# Side-chain changes in a minibinder for a heme-degrading domain-containing protein

The target is a heme-degrading domain-containing protein from Erysipelotrichaceae, and the sequence used may represent one domain of it. The binding site spans several helices, the neighbouring loops and a little strand, and mixes hydrophobic patches with charged side chains.

Target sequence: MDYRKYGDSLIMKTVILLSKVNCELMYQYGCKLHDFINSKGKNKYCIQIRLFDKIIYQYVNDACSMDNERWLNRKANSTLYFGMSTNDLYIKNKGSDENLIQKYGLERSKYTFTPGSIPIVLYEQGIVGCISVSGMLPEEDHGMIVDFFQSLNIQTEME

The starting design is a 65-residue minibinder with three helices: DELAEFLKTLRKLDPDLTSREVRNAIKIFILEFEDNGGKLDEKEFKKLIKKAAKLIEAMRNAPYR

The two are predicted to dock like this:
């Protein structure tokens, strides 16, 4: 099987694809994502939304500590630096953060490939920010974002 | 066809794969396939199955972050 056939046309990146973006709309999505995660019975989580590097929404529940806030920032930094969800970075880097230092020369204290951050893409314009979650299992952190936007019939993948 | 056989084999090893895990498995297949120069013999295919199963299990067992 020729990998060019698969590599050129089948890899879908996880994003949140929106036709409109502003601070008010993102704040509203943050509040609704909070309600969505809460409705799933999760007791420990935090949420951050950035437009570019400006934090326009952050929620940290009572079970979280500053450690969870640092994980939010580490995930968001990676998504914005690489233009990719941390789930996609995790897979690309074979499930390890070792490449942060060895390949990219980035500090492990500031970055991570741990799932839980997804870029916001404005239709035909490109990446304009990211949405990040911490406090649950990394697969759950990532999955809550995807499931929430899918429940709104918003596209969560692009080429 | 190799992707279909990959997923079939992976589902036999792990019948509880979620739709998101299947999607991750597809990405793993494509990236590892590229890392192997775009061709897989039976030995390489078996290694890819093991790598994918291991990575999916690692994601399930990752510490809270």
């Amino acid at each position: 099987m020729d990998y060019r056939k698969y590599g050129d046309s089948l890899i879908m990146k996880t994003v949140i694809l929106l036709s409109k973006v502003n601070c008010e709309l993102m704040y509203q999505y943050g509040c609704k994502l909070h309600d969505f995660i809460n409705s799933k019975g999760k007791n420990k989580y935090c949420i951050q939304i950035r437009l570019f590097d400006k934090i326009i929404y952050q929620y940290v529940n009572d079970a979280c500590s500053m450690d969870n806030e640092r994980w939010l920032n580490r995930k968001a930094n990676s998504t914005l630096y690489f233009g990719m969800s941390t789930n996609d970075l995790y897979i690309k880097n074979k499930g390890s953060d070792e490449n942060l230092i060895q390949k990219y020369g980035l500090e492990r204290s500031k970055y991570t490939f741990t799932p839980g951050s997804i870029p916001i893409v404005l239709y035909e314009q490109g990446i304009v920010g990211c949405i990040s979650v911490s406090g649950m299992l990394p697969e759950e952190d990532h999955g809550m974002i995807v499931d929430f936007f899918q429940s709104l019939n918003i596209q969560t993948e692009m080429e | 066809d190799e992707l279909a056989e990959f997923l079939k084999t992976l589902r036999k090893l792990d019948p509880d794969l979620t739709s998101r895990e299947v999607r991750n498995a597809i990405k793993i297949f494509i990236l590892e396939f590229e890392d192997n120069g775009g061709k897989l013999d039976e030995k390489e295919f078996k290694k890819l199955i093991k790598k994918a199963a291991k990575l999916i299990e690692a994601m399930r067992n990752a510490p809270y972050r």

Binder helix 2 runs past target Ile11, Ile91 and Lys94, helix 3 rests against target Tyr90, and the C-terminal tail reaches the target loop around Met136. Each variant is made from the best design so far, the incumbent, and compared with it. All structures and binding effects described here are computed rather than measured, and may be mistaken.

## 1. Ala58Lys

The result for the Ala58Lys variant is simple: it is predicted to bind the target about as well as the starting design. Ala58, in binder helix 3, only grazes target Tyr90, whereas the longer lysine reaches the backbone of target Gly95 and forms a hydrogen bond. Meanwhile, binder Leu31 loses its packing against target Lys92. An exposed hydrogen bond competes with water and may be worth little on its own. The swap is set aside.

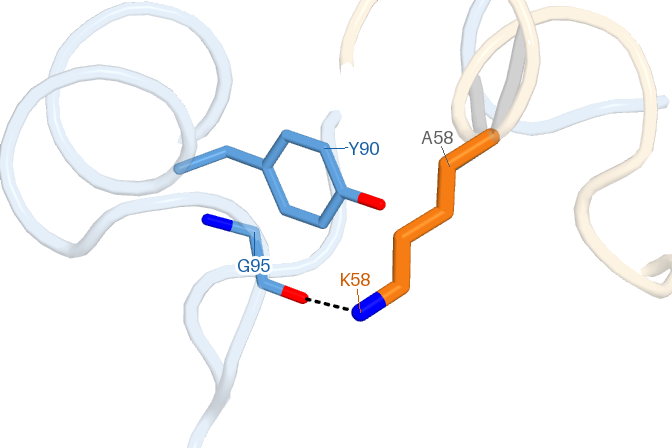
Ala58Lys beside target Tyr90 and Gly95, with the old side chain gray, the new one orange and target residues blue, as in all the close-ups. Throughout, dashed lines are the polar contacts of just the one model drawn; the description keeps to bonds found in a majority of the models.

## 2. Leu55Arg and Arg60Ile

Variant Leu55Arg/Arg60Ile is classed, by prediction, as strongly affinity-lowering. Both positions lie in binder helix 3. Leu55 packs against target Tyr90, while arginine instead hydrogen-bonds to the backbone of target Lys94 and lies against Gly95. Position 60 brushes target Leu137 with either side chain.

The binder also shifts. Despite some new packing, it loses the salt bridges from its Arg20 and Arg23 to target Glu139 and Glu157, and the hydrogen bond from its Lys27 to the target Met12 backbone. Loss of a hydrophobic anchor on Tyr90 is a plausible cause, although the swaps are not separated. Neither is kept.

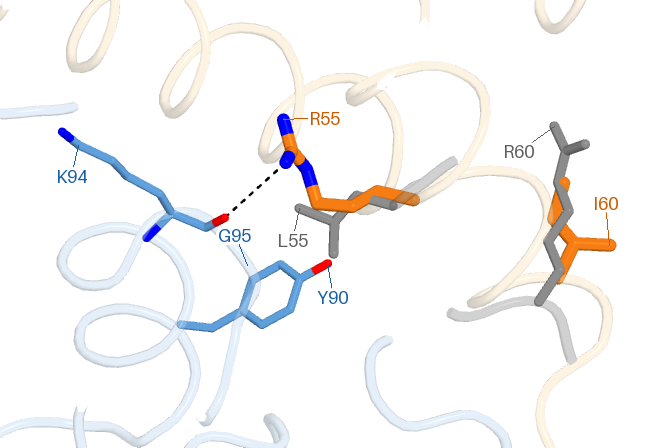
Leu55Arg and Arg60Ile near target Tyr90, Lys94 and Gly95, with the old binder laid onto the new pose.

## 3. Arg23Lys

The Arg23Lys variant, modelled in complex with the target, appears to be a stronger binder. Arginine and lysine at this helix 2 position both form a salt bridge with target Glu157, so the contacts do not explain the gain. The smaller charged group may simply fit more easily. This variant becomes the incumbent.

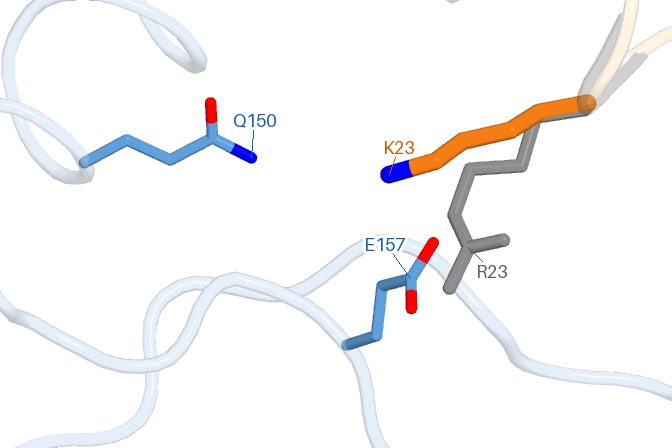
Arg23Lys with target Gln150 and Glu157.

## 4. Lys46Glu

For Lys46Glu, predicted binding is about the same. Neither side chain at this position in binder helix 3 makes a lasting contact with the target, which probably explains why a full charge reversal is tolerated. The incumbent retains Lys46.

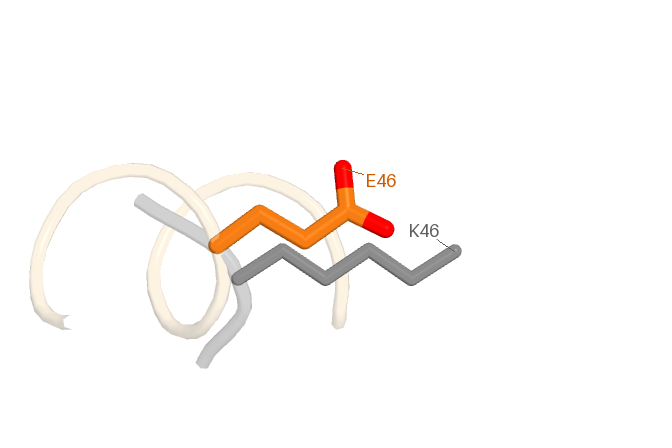
Lys46Glu, with no target residue near enough to be drawn.

## 5. Leu31Lys, Asp35Tyr and Arg65Tyr

Variant Leu31Lys/Asp35Tyr/Arg65Tyr is predicted to be sharply affinity-lowering. In the incumbent's helix 2, Leu31 packs against target Ile91 and Asp35 lightly touches target Lys94. The binder's terminal Arg65 lies against target Trp71 and Thr114, hydrogen-bonds to Thr114, and makes a backbone hydrogen bond with Ser134.

The variant cannot be placed reliably on the target, so its new contacts are unknown. Putting a charge against Ile91 could be costly, as could replacing a well-connected arginine, but no single swap can be blamed. All are discarded.

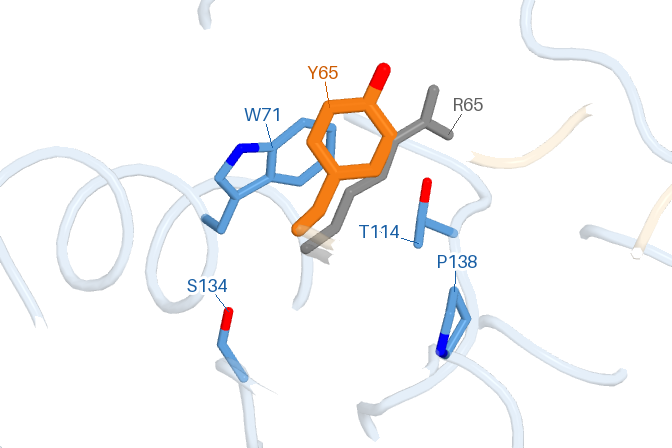
Arg65Tyr with target Trp71, Thr114, Ser134 and Pro138.

## 6. Met59Asn and Ala62Ser

Modelled with the target, the Met59Asn/Ala62Ser variant seems a far weaker binder. Position 59, in binder helix 3, still packs against target Tyr90, and position 62, in the tail, still meets target Pro138. Binder Leu55 and Tyr64 gain contacts, while binder Lys27 loses its hydrogen bond to target Thr14.

Both swaps press a polar group against a largely nonpolar ring. The likely cost is shedding water without finding a hydrogen-bond partner in return, though the share of each swap is unknown. The incumbent stands.

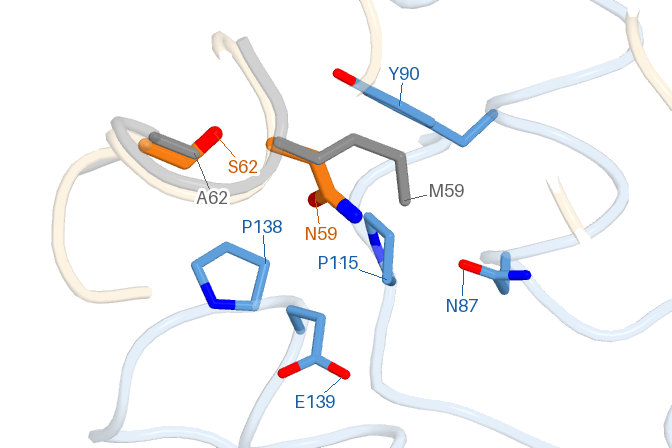
Met59Asn and Ala62Ser among target Asn87, Tyr90, Pro115, Pro138 and Glu139.

## 7. Leu55Gln and Met59Tyr

The Leu55Gln/Met59Tyr variant is expected to bind the target less well. Both original helix 3 residues pack against target Tyr90. Gln55 only skims that ring and the nearby Ile91, Lys94 and Gly95. Tyr59 keeps the Tyr90 contact, adds packing with target Pro115 and Glu139, and hydrogen-bonds to target Asn87.

These additions do not rescue the variant, which is dropped. As in variant 2, a polar replacement for Leu55 accompanies a decline, suggesting that this position needs a hydrophobic side chain. The effect of Tyr59 alone remains unresolved.

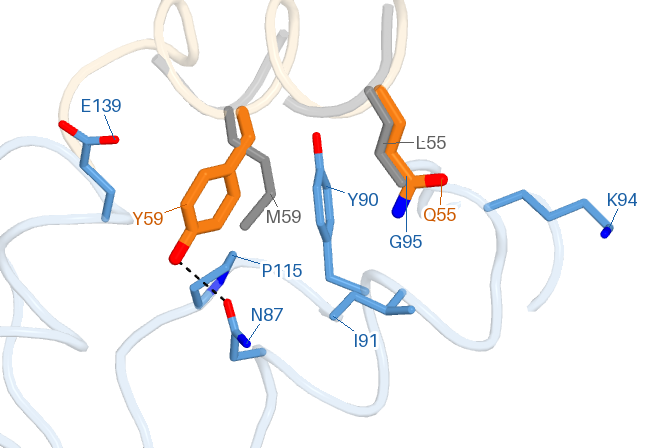
Leu55Gln and Met59Tyr with target Asn87, Tyr90, Ile91, Lys94, Gly95, Pro115 and Glu139.

## 8. Ala58Lys and Tyr64Arg

Variant Ala58Lys/Tyr64Arg is computed to be affinity-enhancing. Binder Lys58 again exchanges a glancing contact with target Tyr90 for a hydrogen bond to the Gly95 backbone. In the tail, Arg64 packs against target Met136 and Leu137 as tyrosine did, and binder Met59 gains contact with target Ile91.

Because Ala58Lys alone made little difference in the starting design, the gain probably comes from Arg64 or from the combination. Arginine offers a long stem for packing and a positive tip that may suit the nearby acidic residues of the target. Both swaps enter the incumbent.

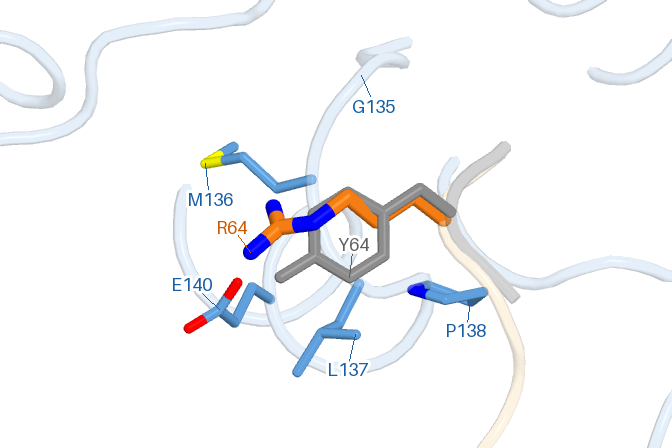
Tyr64Arg beside target Gly135, Met136, Leu137, Pro138 and Glu140.

## 9. Lys27Val

With Lys27Val, the prediction is weaker binding. Lys27, in binder helix 2, hydrogen-bonds to target Thr14 and the Met12 backbone, forms a salt bridge with Asp88 and packs against Ile91. Valine packs against target Ile11 and Ile91 but can make none of the polar interactions. This single swap suggests that hydrophobic contact is a poor substitute for that network, although valine's low helix propensity may also contribute. Lys27 stays.

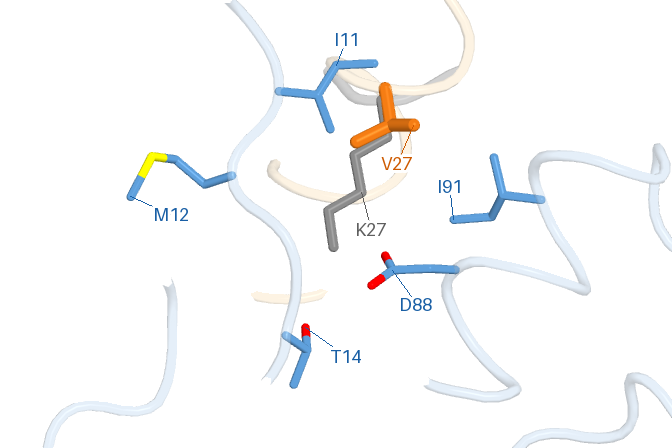
Lys27Val with target Ile11, Met12, Thr14, Asp88 and Ile91.

## 10. Lys8Glu

Variant Lys8Glu is classed as affinity-preserving in the model. Position 8, in binder helix 1, has no persistent contact with the target as either residue. As at position 46, charge away from the interface seems to matter little, and the swap is not adopted.

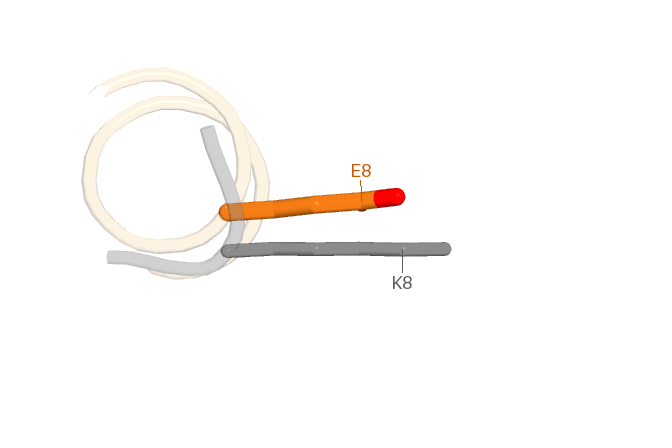
Lys8Glu, which has no target residue close enough to show.

## 11. Phe29Tyr and Ile30Val

The modelled Phe29Tyr/Ile30Val variant seems no different as a binder. In binder helix 2, Phe29 packs against target Tyr6, and Ile30 against Tyr6, Leu10 and Ile11. Tyr29 has no stable contact, and the shorter Val30 retains only Ile11. Binder Lys23 also loses packing with target Glu157. That so much can be given up suggests that the Tyr6 edge of the site contributes modestly. The incumbent is unchanged.

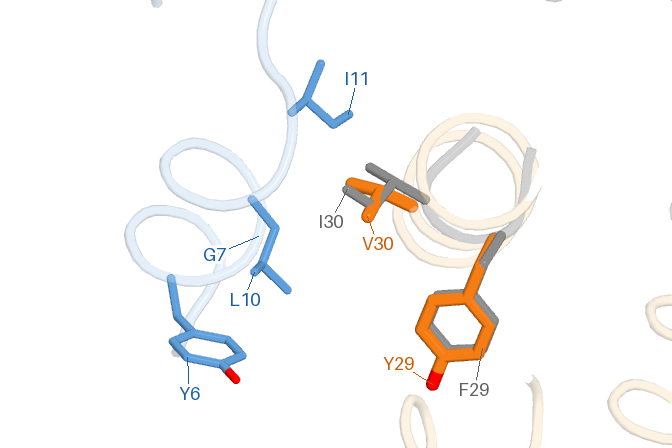
Phe29Tyr and Ile30Val near target Tyr6, Gly7, Leu10 and Ile11.

## 12. Leu3Phe, Phe33Leu and Arg64Lys

For Leu3Phe/Phe33Leu/Arg64Lys, computed binding is again much the same. Phe3, in binder helix 1, takes over leucine's packing against target Tyr6. Leu33, in helix 2, keeps phenylalanine's contact with target Tyr3 but not with Tyr6, and Lys64 preserves the tail's packing against target Met136 and Leu137. Elsewhere, binder Glu2 and Phe29 pick up contacts with target Tyr3. Each swap conserves either hydrophobicity or positive charge, which may account for the tolerance. None is carried forward.

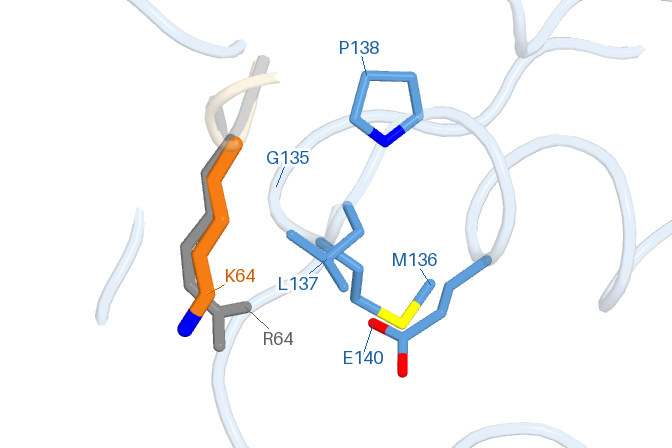
Arg64Lys beside target Gly135, Met136, Leu137, Pro138 and Glu140.

## 13. Arg20Ala, Ile28Met and Glu34Arg

Variant Arg20Ala/Ile28Met/Glu34Arg is predicted to be affinity-lowering. All three positions are in binder helix 2. Arg20 forms salt bridges with target Glu139 and Asp147 and packs against Gly143, all of which alanine forfeits. Met28 meets target Ile91 more fully than isoleucine did. Arg34 trades glutamate's packing against target Tyr3 for contact with Ile11 and a hydrogen bond to the Gly7 backbone.

In addition, binder Glu21 now lies close to the like-charged target Glu139, and binder Asp35 loses its salt bridge with target Lys94. Leaving the acidic patch without Arg20 is the most plausible explanation, though that swap is not tested alone. The variant is rejected.

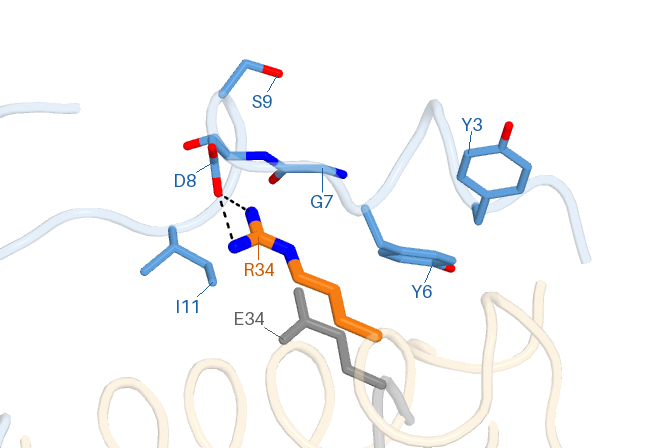
Glu34Arg with target Tyr3, Tyr6, Gly7, Asp8, Ser9 and Ile11.

## 14. Asp1Thr, Asp14Met and Ile56Leu

In the modelled complex, the Asp1Thr/Asp14Met/Ile56Leu variant appears to bind more strongly. Binder Asp1 only brushes target Met1 and Tyr6, and Thr1 makes no regular contact. Positions 14, in a loop, and 56, in helix 3, have no steady contact before or after.

The one new interaction is elsewhere, a salt bridge between binder Arg64 and target Glu140. The swaps may act indirectly, by adjusting the binder's fold or by removing negative charge that is unfavorable toward an acid-rich site, but their own contacts give no explanation. All three join the incumbent.

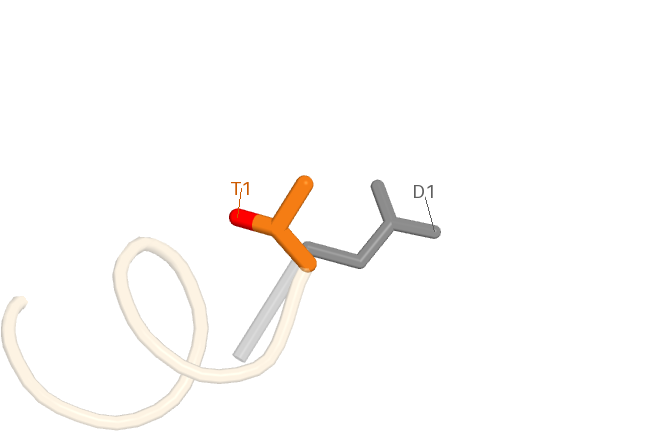
Asp1Thr, with no target residue within drawing range.

## 15. Lys27His, Ile28Leu and Leu31Phe

The Lys27His/Ile28Leu/Leu31Phe variant is expected to bind about as well as the incumbent. In binder helix 2, His27 keeps the hydrogen bond to the target Met12 backbone and packs against Ile11, but gives up lysine's contacts with Thr14, Asp88 and Ile91. Position 28 moves from target Ile91 to Lys94. Phe31 retains leucine's packing against target Ile91 and Lys92 and adds Ile11.

Binder Lys23 now hydrogen-bonds to target Thr14 and the Met12 backbone. This substitution, histidine's own hydrogen bond and the larger Phe31 may explain why Lys27 can be replaced here when valine alone was harmful. The swaps are not retained.

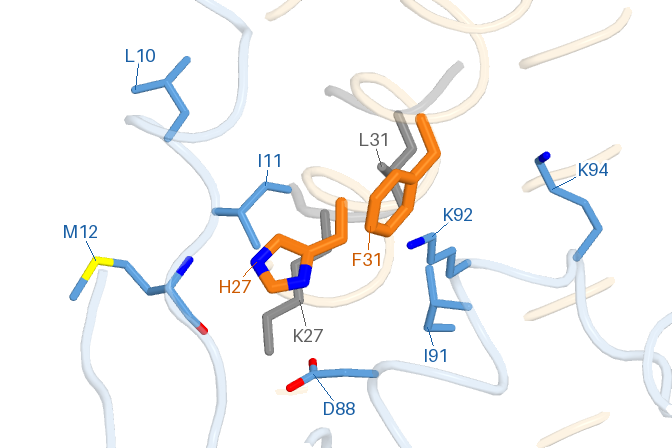
Lys27His and Leu31Phe with target Leu10, Ile11, Met12, Asp88, Ile91, Lys92 and Lys94.

## 16. Ile26Arg, Phe33Leu and Leu40Met

Variant Ile26Arg/Phe33Leu/Leu40Met is computed to be affinity-preserving. None of the original residues holds a steady target contact in the current incumbent. In binder helix 2, Arg26 remains without one, while Leu33 packs against target Tyr3 and Tyr6. Met40, in a loop, grazes target Met1 and Tyr3, and binder Glu34 no longer sits close to the like-charged target Asp8. Changes along this edge again seem to count for little, and the incumbent stands.

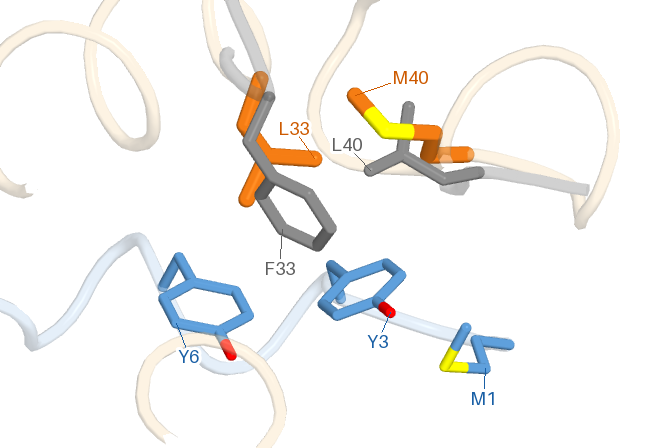
Phe33Leu and Leu40Met near target Met1, Tyr3 and Tyr6.

## The resulting design and what the target favors

The best design overall is variant 14, which carries Asp1Thr, Asp14Met, Arg23Lys, Ile56Leu, Ala58Lys and Tyr64Arg. It is predicted to bind far better than the starting design, with a confidently modelled interface.

Final sequence: TELAEFLKTLRKLMPDLTSREVKNAIKIFILEFEDNGGKLDEKEFKKLIKKAAKLLEKMRNAPRR

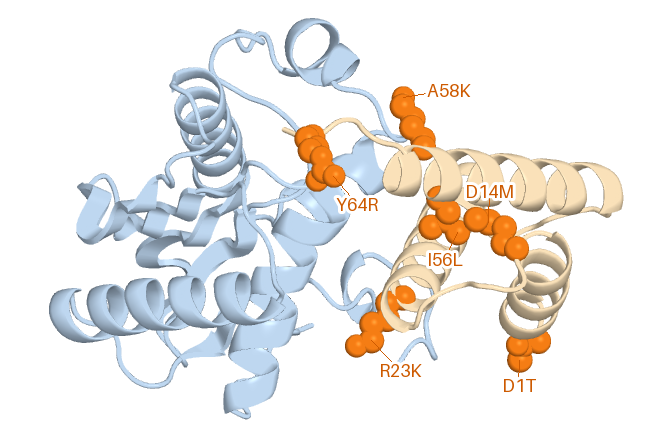
The whole final complex, with the target pale blue, the binder pale orange and the side chains that differ from the start shown as orange spheres.

The predictions favor a hydrophobic center flanked by positive side chains. At the center, binder Leu55 and Met59 cover target Tyr90, Leu31 covers target Ile91, and Ala62 meets target Pro138. Nonpolar residues are favored here, and phenylalanine appears acceptable at 31. Every variant with more polar replacements at these positions fares worse, although each carries several swaps.

Around this center, the models favor binder Arg20 against target Glu139 and Asp147, lysine over arginine at 23 near target Glu157, and a hydrogen-bond donor at 27 for the target Met12 backbone. Lysine at 27 also engages target Thr14 and Asp88. In the tail, a long basic residue at 64 suits target Met136, Leu137 and Glu140, and Arg65 is best preserved against target Trp71 and Thr114. Binder Glu32 and Asp35 supply the opposite charge for target Lys94.

The edge around target Tyr3 and Tyr6 tolerates conservative changes, and binder positions 8 and 46 tolerate charge reversal. The predictions argue against stripping the polar contacts from positions 20 and 27 without replacement, and against trading packing on target Tyr90 for new hydrogen bonds.